# Tuning a minibinder against a SLAP domain-containing protein

The target, a SLAP domain-containing protein from Bacillaceae: MTLLFEEKWDRTIAPRDRQMFQTIYEQNPIEKGRLKFVPVRAAFNHQGCVLASVCILNGTEDWLLQDRLLYYKEKDDVVAKERFTHDLIIPSMTAVPWTFIYHPNSFIQPPSLHNWDISL

The starting binder, 93 residues long: NIYKLRKKFDLAFAFVDGDTIKALYYDEKEEKLYFVILDENGNILEKKEIKKGVKKSNLDEIDEIIEKLFIRQGVFIFEDFLKRFIKELKDLN

The predicted pose of the binder on its target:
């Protein structure tokens, strides 16, 4: 099991943020056979996009972030959905921090940023 | 509701932190950028000027700084974000 920072993140992440992700990783064991998105923080930018930061825990085989429809939910409500393709491969049994951007035209209802998660 | 408050106050950046909302507020009339903490009802709990002489045309540059710090550099702990954000603001005219 490994916590891996994407190359740009690894060069720039602040020490306290690195420790925050280390703590999240230690508190959330990777479950074999499961892909999980641990919520960290969500915010609105000036354009009204939701910036949803997660720690991706991959207990499956190597997982490619290509053509993946991901649901942003609040409690049990689907609030937004968007298809993502990025230059990211998450090895098996590896945790990777990532930020997904949901644009306003993908909103099914107004985001509150409370009790949210991301799932397939 | 942060969605309504963001639109009502035209907040440049906003997130929920426990029972409060932490945000950047641009006052066009004063030409100032503020850090604010709001309660759930939109009452201002804290308001701190962080830069004077901010033109509306600078908002695109401010968006680039927020994107750089929050999305590309992974700065999530707000006190560290604000410190770096203020440092980046020194380069605005």
């Amino acid at each position: 099991m490994t916590l891996l920072f994407e190359e740009k993140w690894d060069r720039t992440i602040a020490p306290r943020d690195r420790q925050m992700f280390q703590t999240i990783y230690e508190q959330n064991p990777i479950e074999k056979g499961r892909l999980k998105f641990v919520p960290v923080r969500a915010a609105f930018n000036h354009q009204g996009c939701v910036l949803a930061s997660v720690c991706i825990l991959n207990g499956t085989e190597d997982w490619l972030l290509q053509d993946r429809l991901l649901y942003y939910k609040e409690k049990d409500d689907v609030v937004a959905k968007e298809r993502f393709t990025h230059d990211l491969i998450i090895p098996s049994m590896t945790a990777v921090p990532w930020t997904f951007i949901y644009h306003p035209n993908s909103f099914i209802q107004p985001p509150s940023l409370h009790n949210w998660d991301i799932s397939l | 509701n942060i969605y309504k408050l963001r639109k009502k106050f035209d907040l440049a950046f906003a997130f929920v932190d426990g029972d409060t909302i932490k945000a950047l507020y641009y006052d066009e009339k004063e030409e100032k950028l503020y850090f604010v903490i709001l309660d759930e009802n939109g009452n201002i709990l804290e308001k701190k000027e962080i830069k004077k002489g901010v033109k509306k045309s600078n908002l695109d540059e401010i968006d680039e700084i927020i994107e750089k710090l929050f999305i590309r550099q992974g700065v999530f702990i707000f006190e560290d974000f604000l410190k770096r954000f203020i440092k980046e603001l020194k380069d605005l005219n």

All structures and binding effects here are computed, not measured.

The binder's first strand pairs with the backbone of target F44 and H46, while its first helix rests on F44 and P110 to L113. Its second helix covers target L51, T99 and I101, and the following loop lies by R16, D17, M20 and F21. Mutations are always in the binder, and the starting design is the first lead.

## Mutant 1: Q73R+I77Y

Q73 touches target T12, and I77 lies against target R16 and D17. Does this mutant bind worse than the current lead?

Prediction: No, it is about equivalent, and the lead stays.

R73 loses a backbone hydrogen bond to T12, Y77 reaches target M20, and binder I71 leaves target L51. These changes may offset one another.

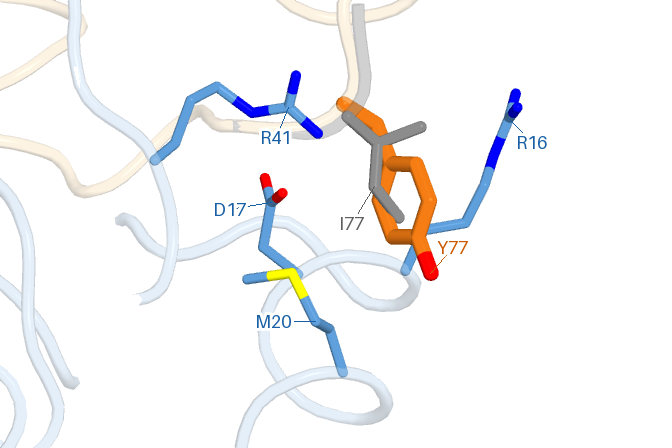
I77Y beside R16, D17 and M20, with the old side chain gray, the new one orange and target residues blue. These views use one predicted model apiece and draw its polar contacts as dashes; the text counts only contacts that most of the models share.

## Mutant 2: R6E+F13H

R6 rests on target F44 and hydrogen-bonds to the backbone of target H46, while F13 covers target A43. Do these mutations bring about stronger binding?

Prediction: No, binding weakens sharply.

The complex cannot be modelled reliably. Glutamate cannot donate arginine's hydrogen bond, and histidine is more polar than phenylalanine, so either could be responsible.

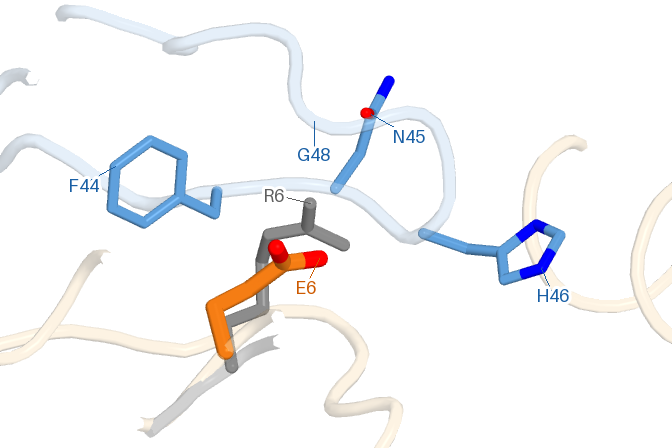
R6E with target F44, N45, H46 and G48.

## Mutant 3: I77F

Besides touching target R16 and D17, I77 hydrogen-bonds to D17 through its backbone. If we make I77F, do we lose affinity?

Prediction: No, affinity is kept, without a gain to change the lead.

F77 retains these contacts and adds target M20. Extra nonpolar surface here seems to earn little.

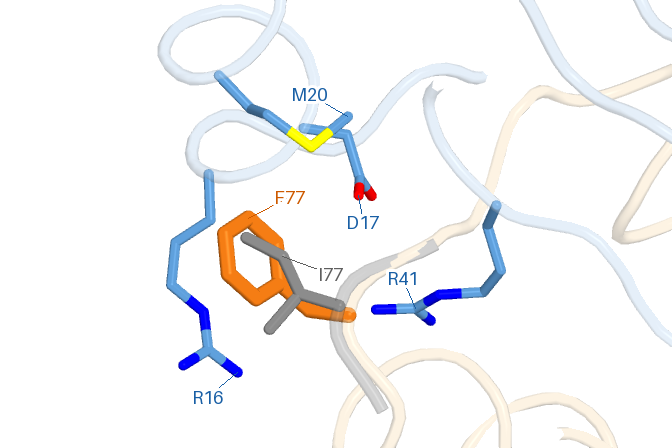
I77F with target R16, D17 and M20.

## Mutant 4: D63E

D63, in the second helix, sits against target H46. Is D63E a gain, a loss or a wash?

Prediction: A wash, so D63 stays.

The longer acid reaches target N45 and hydrogen-bonds to the H46 backbone. Its added flexibility may cancel the benefit.

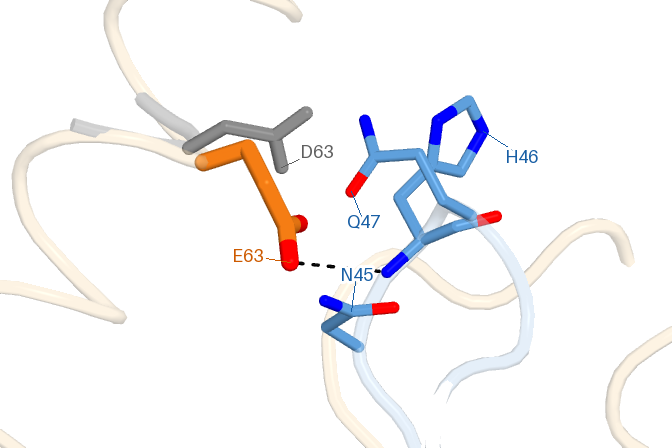
D63E with target N45, H46 and Q47.

## Mutant 5: R84M

R84, in the third helix, hydrogen-bonds to the backbone of target T12. Which way does affinity move with R84M?

Prediction: Nowhere; it stays put, as does the lead.

M84 makes no lasting target contact. The lost bond may be worth little, or be offset by a new one between binder E67 and target N45.

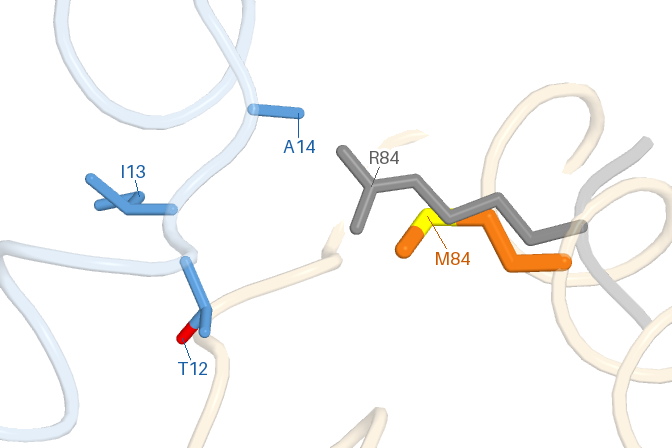
R84M with target T12, I13 and A14.

## Mutant 6: I71V

I71, in the second helix, fits against target L51, T99 and I101. What would you anticipate for binding with I71V?

Prediction: An improvement, and this becomes the current lead.

Valine touches the same residues with one carbon fewer, and binder D10 gains a hydrogen bond to target H46. The smaller side chain may let the helix settle more comfortably.

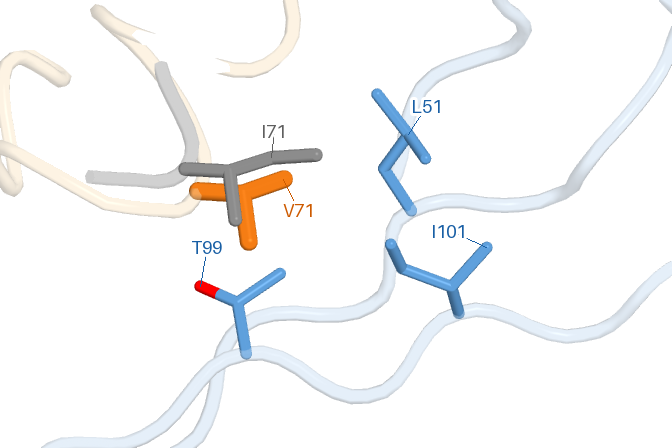
I71V with target L51, T99 and I101.

## Mutant 7: E67W+F70Y

E67 only grazes target I101, while F70 lies on target R41, A43 and L51. Does this mutant bind worse than the current lead?

Prediction: No, it is better, and both mutations carry forward.

Y70 adds a hydrogen bond to the R41 backbone and contact with target T99, whereas W67 still just brushes I101. Tyrosine's hydroxyl is a plausible explanation, but the pair does not isolate it.

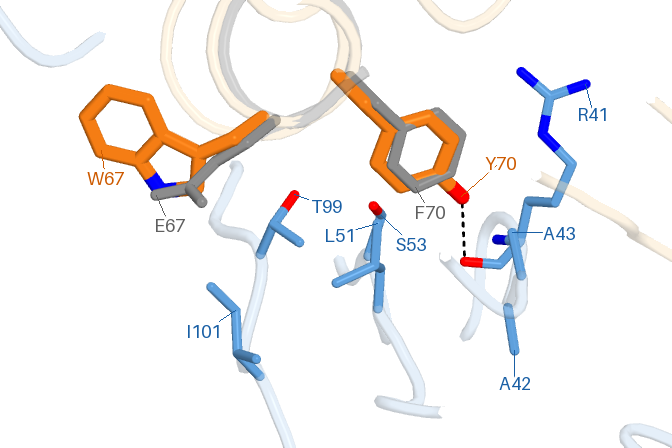
F70Y and E67W with target R41, A43, L51, T99 and I101.

## Mutant 8: Y70R+I77P

Y70 bonds to the backbone of target R41 and covers A43, L51 and T99, while I77 bonds to target D17. Do these mutations strengthen binding?

Prediction: No, binding weakens greatly.

R70 keeps its hydrogen bond but leaves A43 and T99 and brings positive charge near R41. Proline, lacking a backbone NH, loses the D17 bond. Either change could be costly.

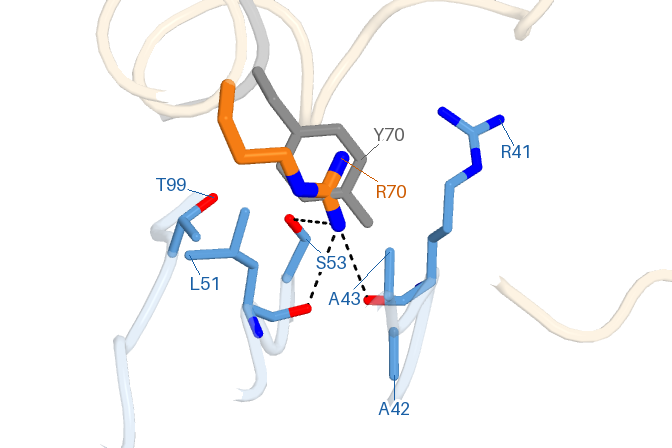
Y70R with target R41, A43, L51 and T99.

## Mutant 9: V71P

In the current lead, V71 touches target T99 and I101, and its backbone hydrogen-bonds to target W9. If we make V71P, do we lose affinity?

Prediction: Yes, affinity falls steeply.

P71 merely skims W9, and binder Y70 and Q73 lose their hydrogen bonds to target R41 and T12. Proline probably distorts the helix, displacing its neighbors too.

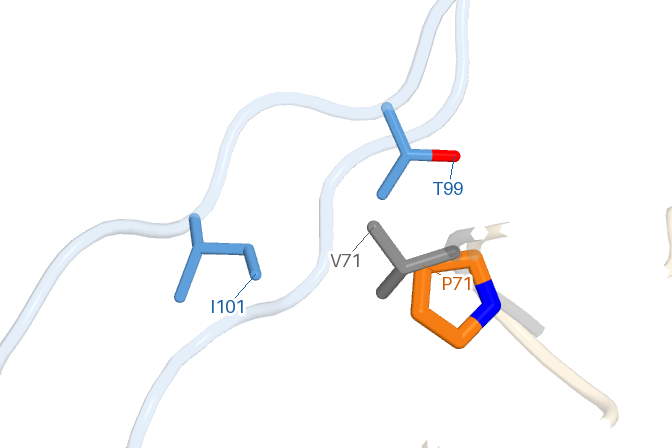
V71P with target T99 and I101.

## Mutant 10: R6K

R6, in the first helix, lies along target F44 and bonds to the backbone of target H46. For binding, is R6K a gain, a loss or a wash?

Prediction: A wash, so R6 stays.

Lysine preserves both interactions and also bonds to the backbone of target N45. Either long, positive side chain appears able to do the job.

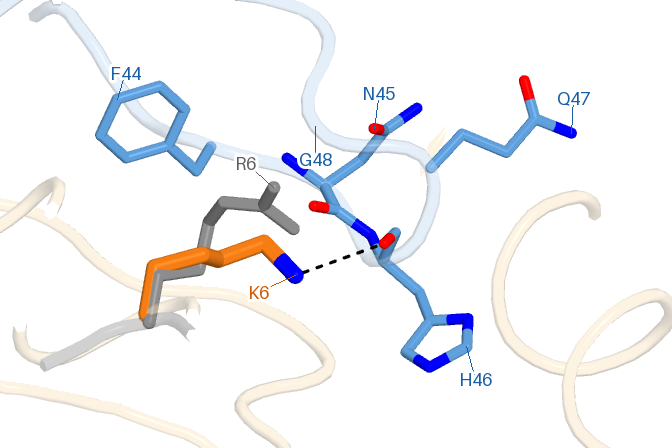
R6K with target F44, N45 and H46.

## Mutant 11: R6A

The same arginine, spanning target F44 and H46, now becomes alanine. Which way does affinity move?

Prediction: Downward.

A6 hardly reaches F44, and the H46 bond disappears. Together with lysine's result, this suggests that position 6 needs length and a hydrogen-bond donor.

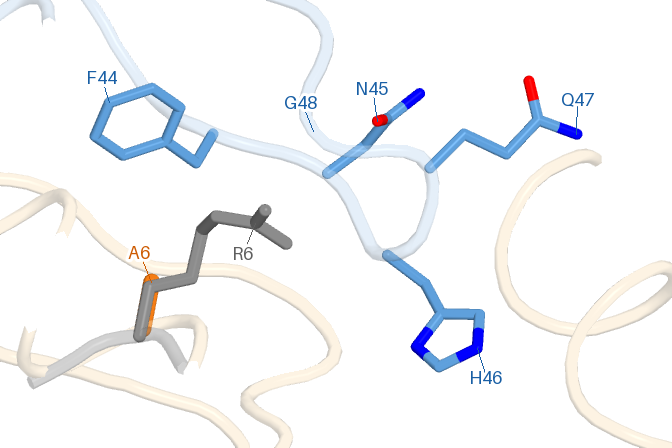
R6A with target F44, N45 and H46.

## Mutant 12: L11V

L11, in the loop before the first strand, only brushes target N45 and H46. What would you anticipate for binding with L11V?

Prediction: A large decline.

V11 makes the same faint contacts, though binder R6 loses its bond to H46. The contacts hardly explain so large an effect; leucine may support the binder's own fold.

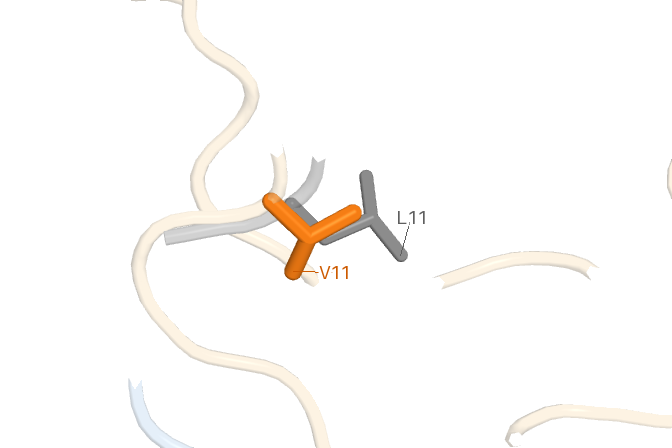
L11V, with no target residue close enough to be drawn.

## Mutant 13: A14I+F78W

Binder A14 pairs backbone to backbone with target F44, and F78 grazes target R41. Does this mutant bind worse than the current lead?

Prediction: Yes, it is far worse.

I14 keeps the pairing and adds packing against F44, while W78 has no persistent target contact. These contacts do not account for the loss, though either larger side chain might crowd the binder itself.

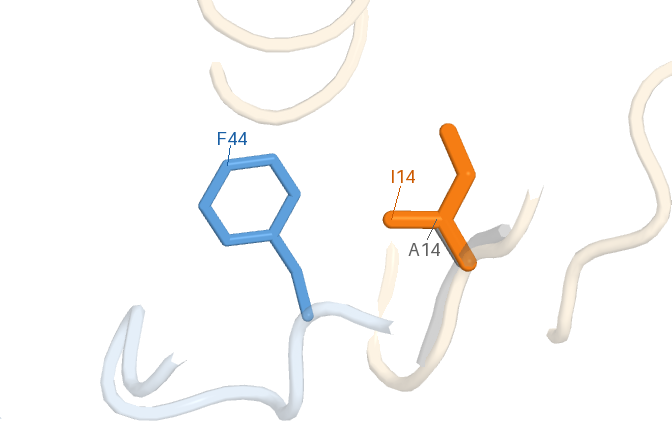
A14I with target F44.

## Mutant 14: Y70F+I77A

Y70 hydrogen-bonds to the backbone of target R41, and I77 rests on target R16 and D17. Do these mutations bring stronger binding?

Prediction: No, binding weakens.

F70 loses contact with R41, although its backbone bonds to target T99. A77 keeps the backbone bond to D17 but packs only against R16. The missing hydroxyl is a reasonable suspect, with the caveat that both residues change.

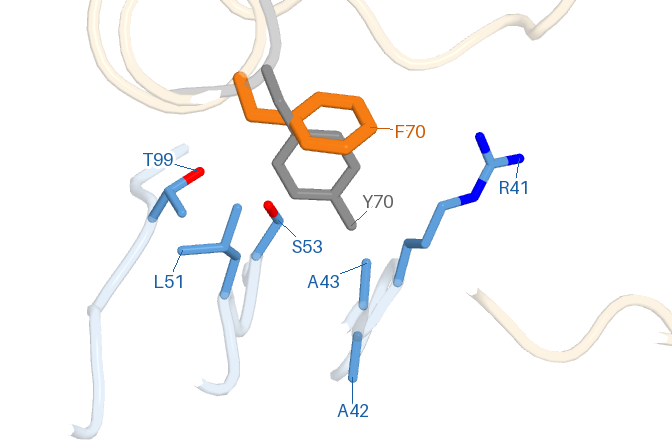
Y70F with target R41, A43, L51 and T99.

## Mutant 15: D63N

In the current lead, D63 touches target H46 and hydrogen-bonds to its backbone. If we make D63N, do we lose affinity?

Prediction: Yes, affinity falls.

N63 still touches H46, but without the bond. Since glutamate is tolerated in mutant 4, the negative charge may matter more than side-chain length.

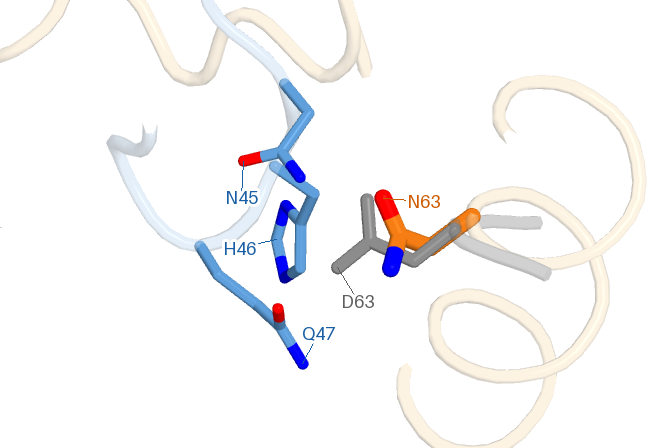
D63N with target N45, H46 and Q47.

## Mutant 16: I77S

I77 meets target R16 and D17 and bonds to D17 through its backbone. For binding, is I77S a gain, a loss or a wash?

Prediction: A wash, so I77 stays.

S77 keeps the backbone bond and the R16 contact. With both serine and phenylalanine accepted, the backbone seems to matter most here, which also points toward Y70F as the cost in mutant 14.

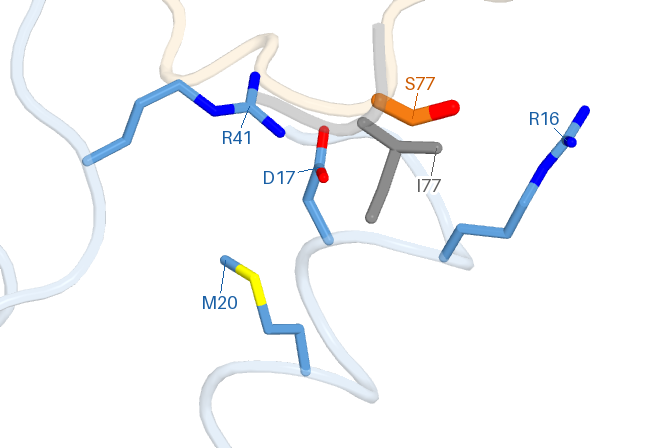
I77S with target R16, D17 and M20.

## Mutant 17: F76Q

F76, in the loop after the second helix, nestles among target W9, M20, F21 and S53, its backbone bonding to target D17 and R41. Which way does affinity move with F76Q?

Prediction: Upward, giving a new lead.

Q76 gives up W9, retains M20, F21 and the backbone bonds, and gains a hydrogen bond to S53. The pocket looks largely nonpolar, but glutamine probably satisfies a hydroxyl that phenylalanine can only cover.

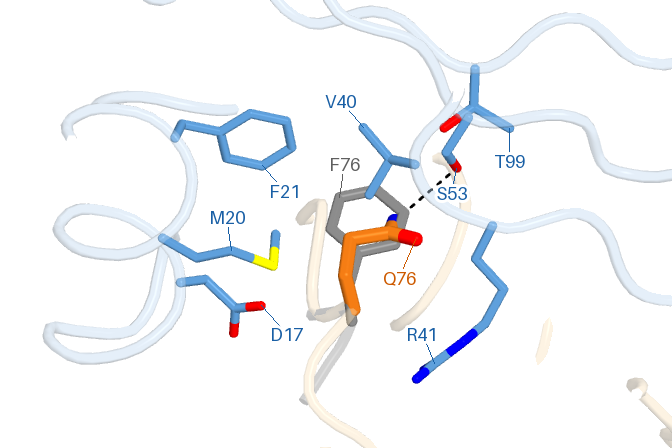
F76Q with target D17, M20, F21, R41 and S53.

## What the predictions favor

The best design carries E67W+F70Y+I71V+F76Q. It is predicted to bind far better than the start, with a confidently modelled interface.

Its sequence: NIYKLRKKFDLAFAFVDGDTIKALYYDEKEEKLYFVILDENGNILEKKEIKKGVKKSNLDEIDEIIWKLYVRQGVQIFEDFLKRFIKELKDLN

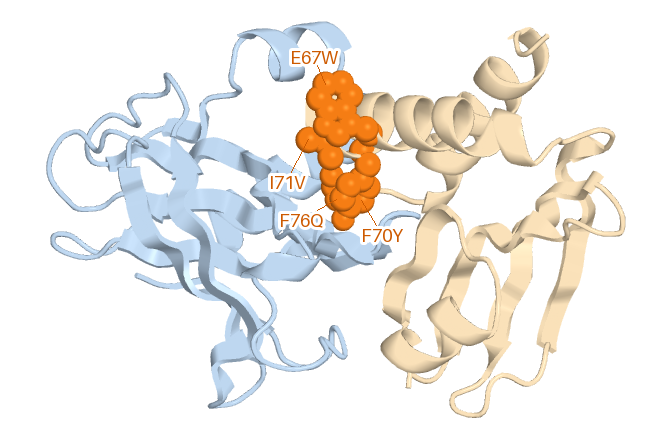
The final complex, with the target pale blue, the binder pale orange and side chains differing from the start as orange spheres.

The predictions favor close packing combined with well-placed hydrogen bonds. Binder Y70, adopted together with W67, and binder Q76 each offer both, around target R41 and S53. At binder position 71, compact valine suits target L51, T99 and I101 better than isoleucine does.

Near target F44 and H46, the favored designs keep the strand pairing through binder A12 and A14, a long positive side chain at position 6 and an acid at 63. Position 77 accepts varied side chains that preserve its backbone bond to target D17, and R84 appears replaceable.

The predictions argue against proline at 71, alanine at 6, asparagine at 63 and valine at 11. They also disfavor R6E+F13H, Y70R+I77P, A14I+F78W and Y70F+I77A, though only as pairs.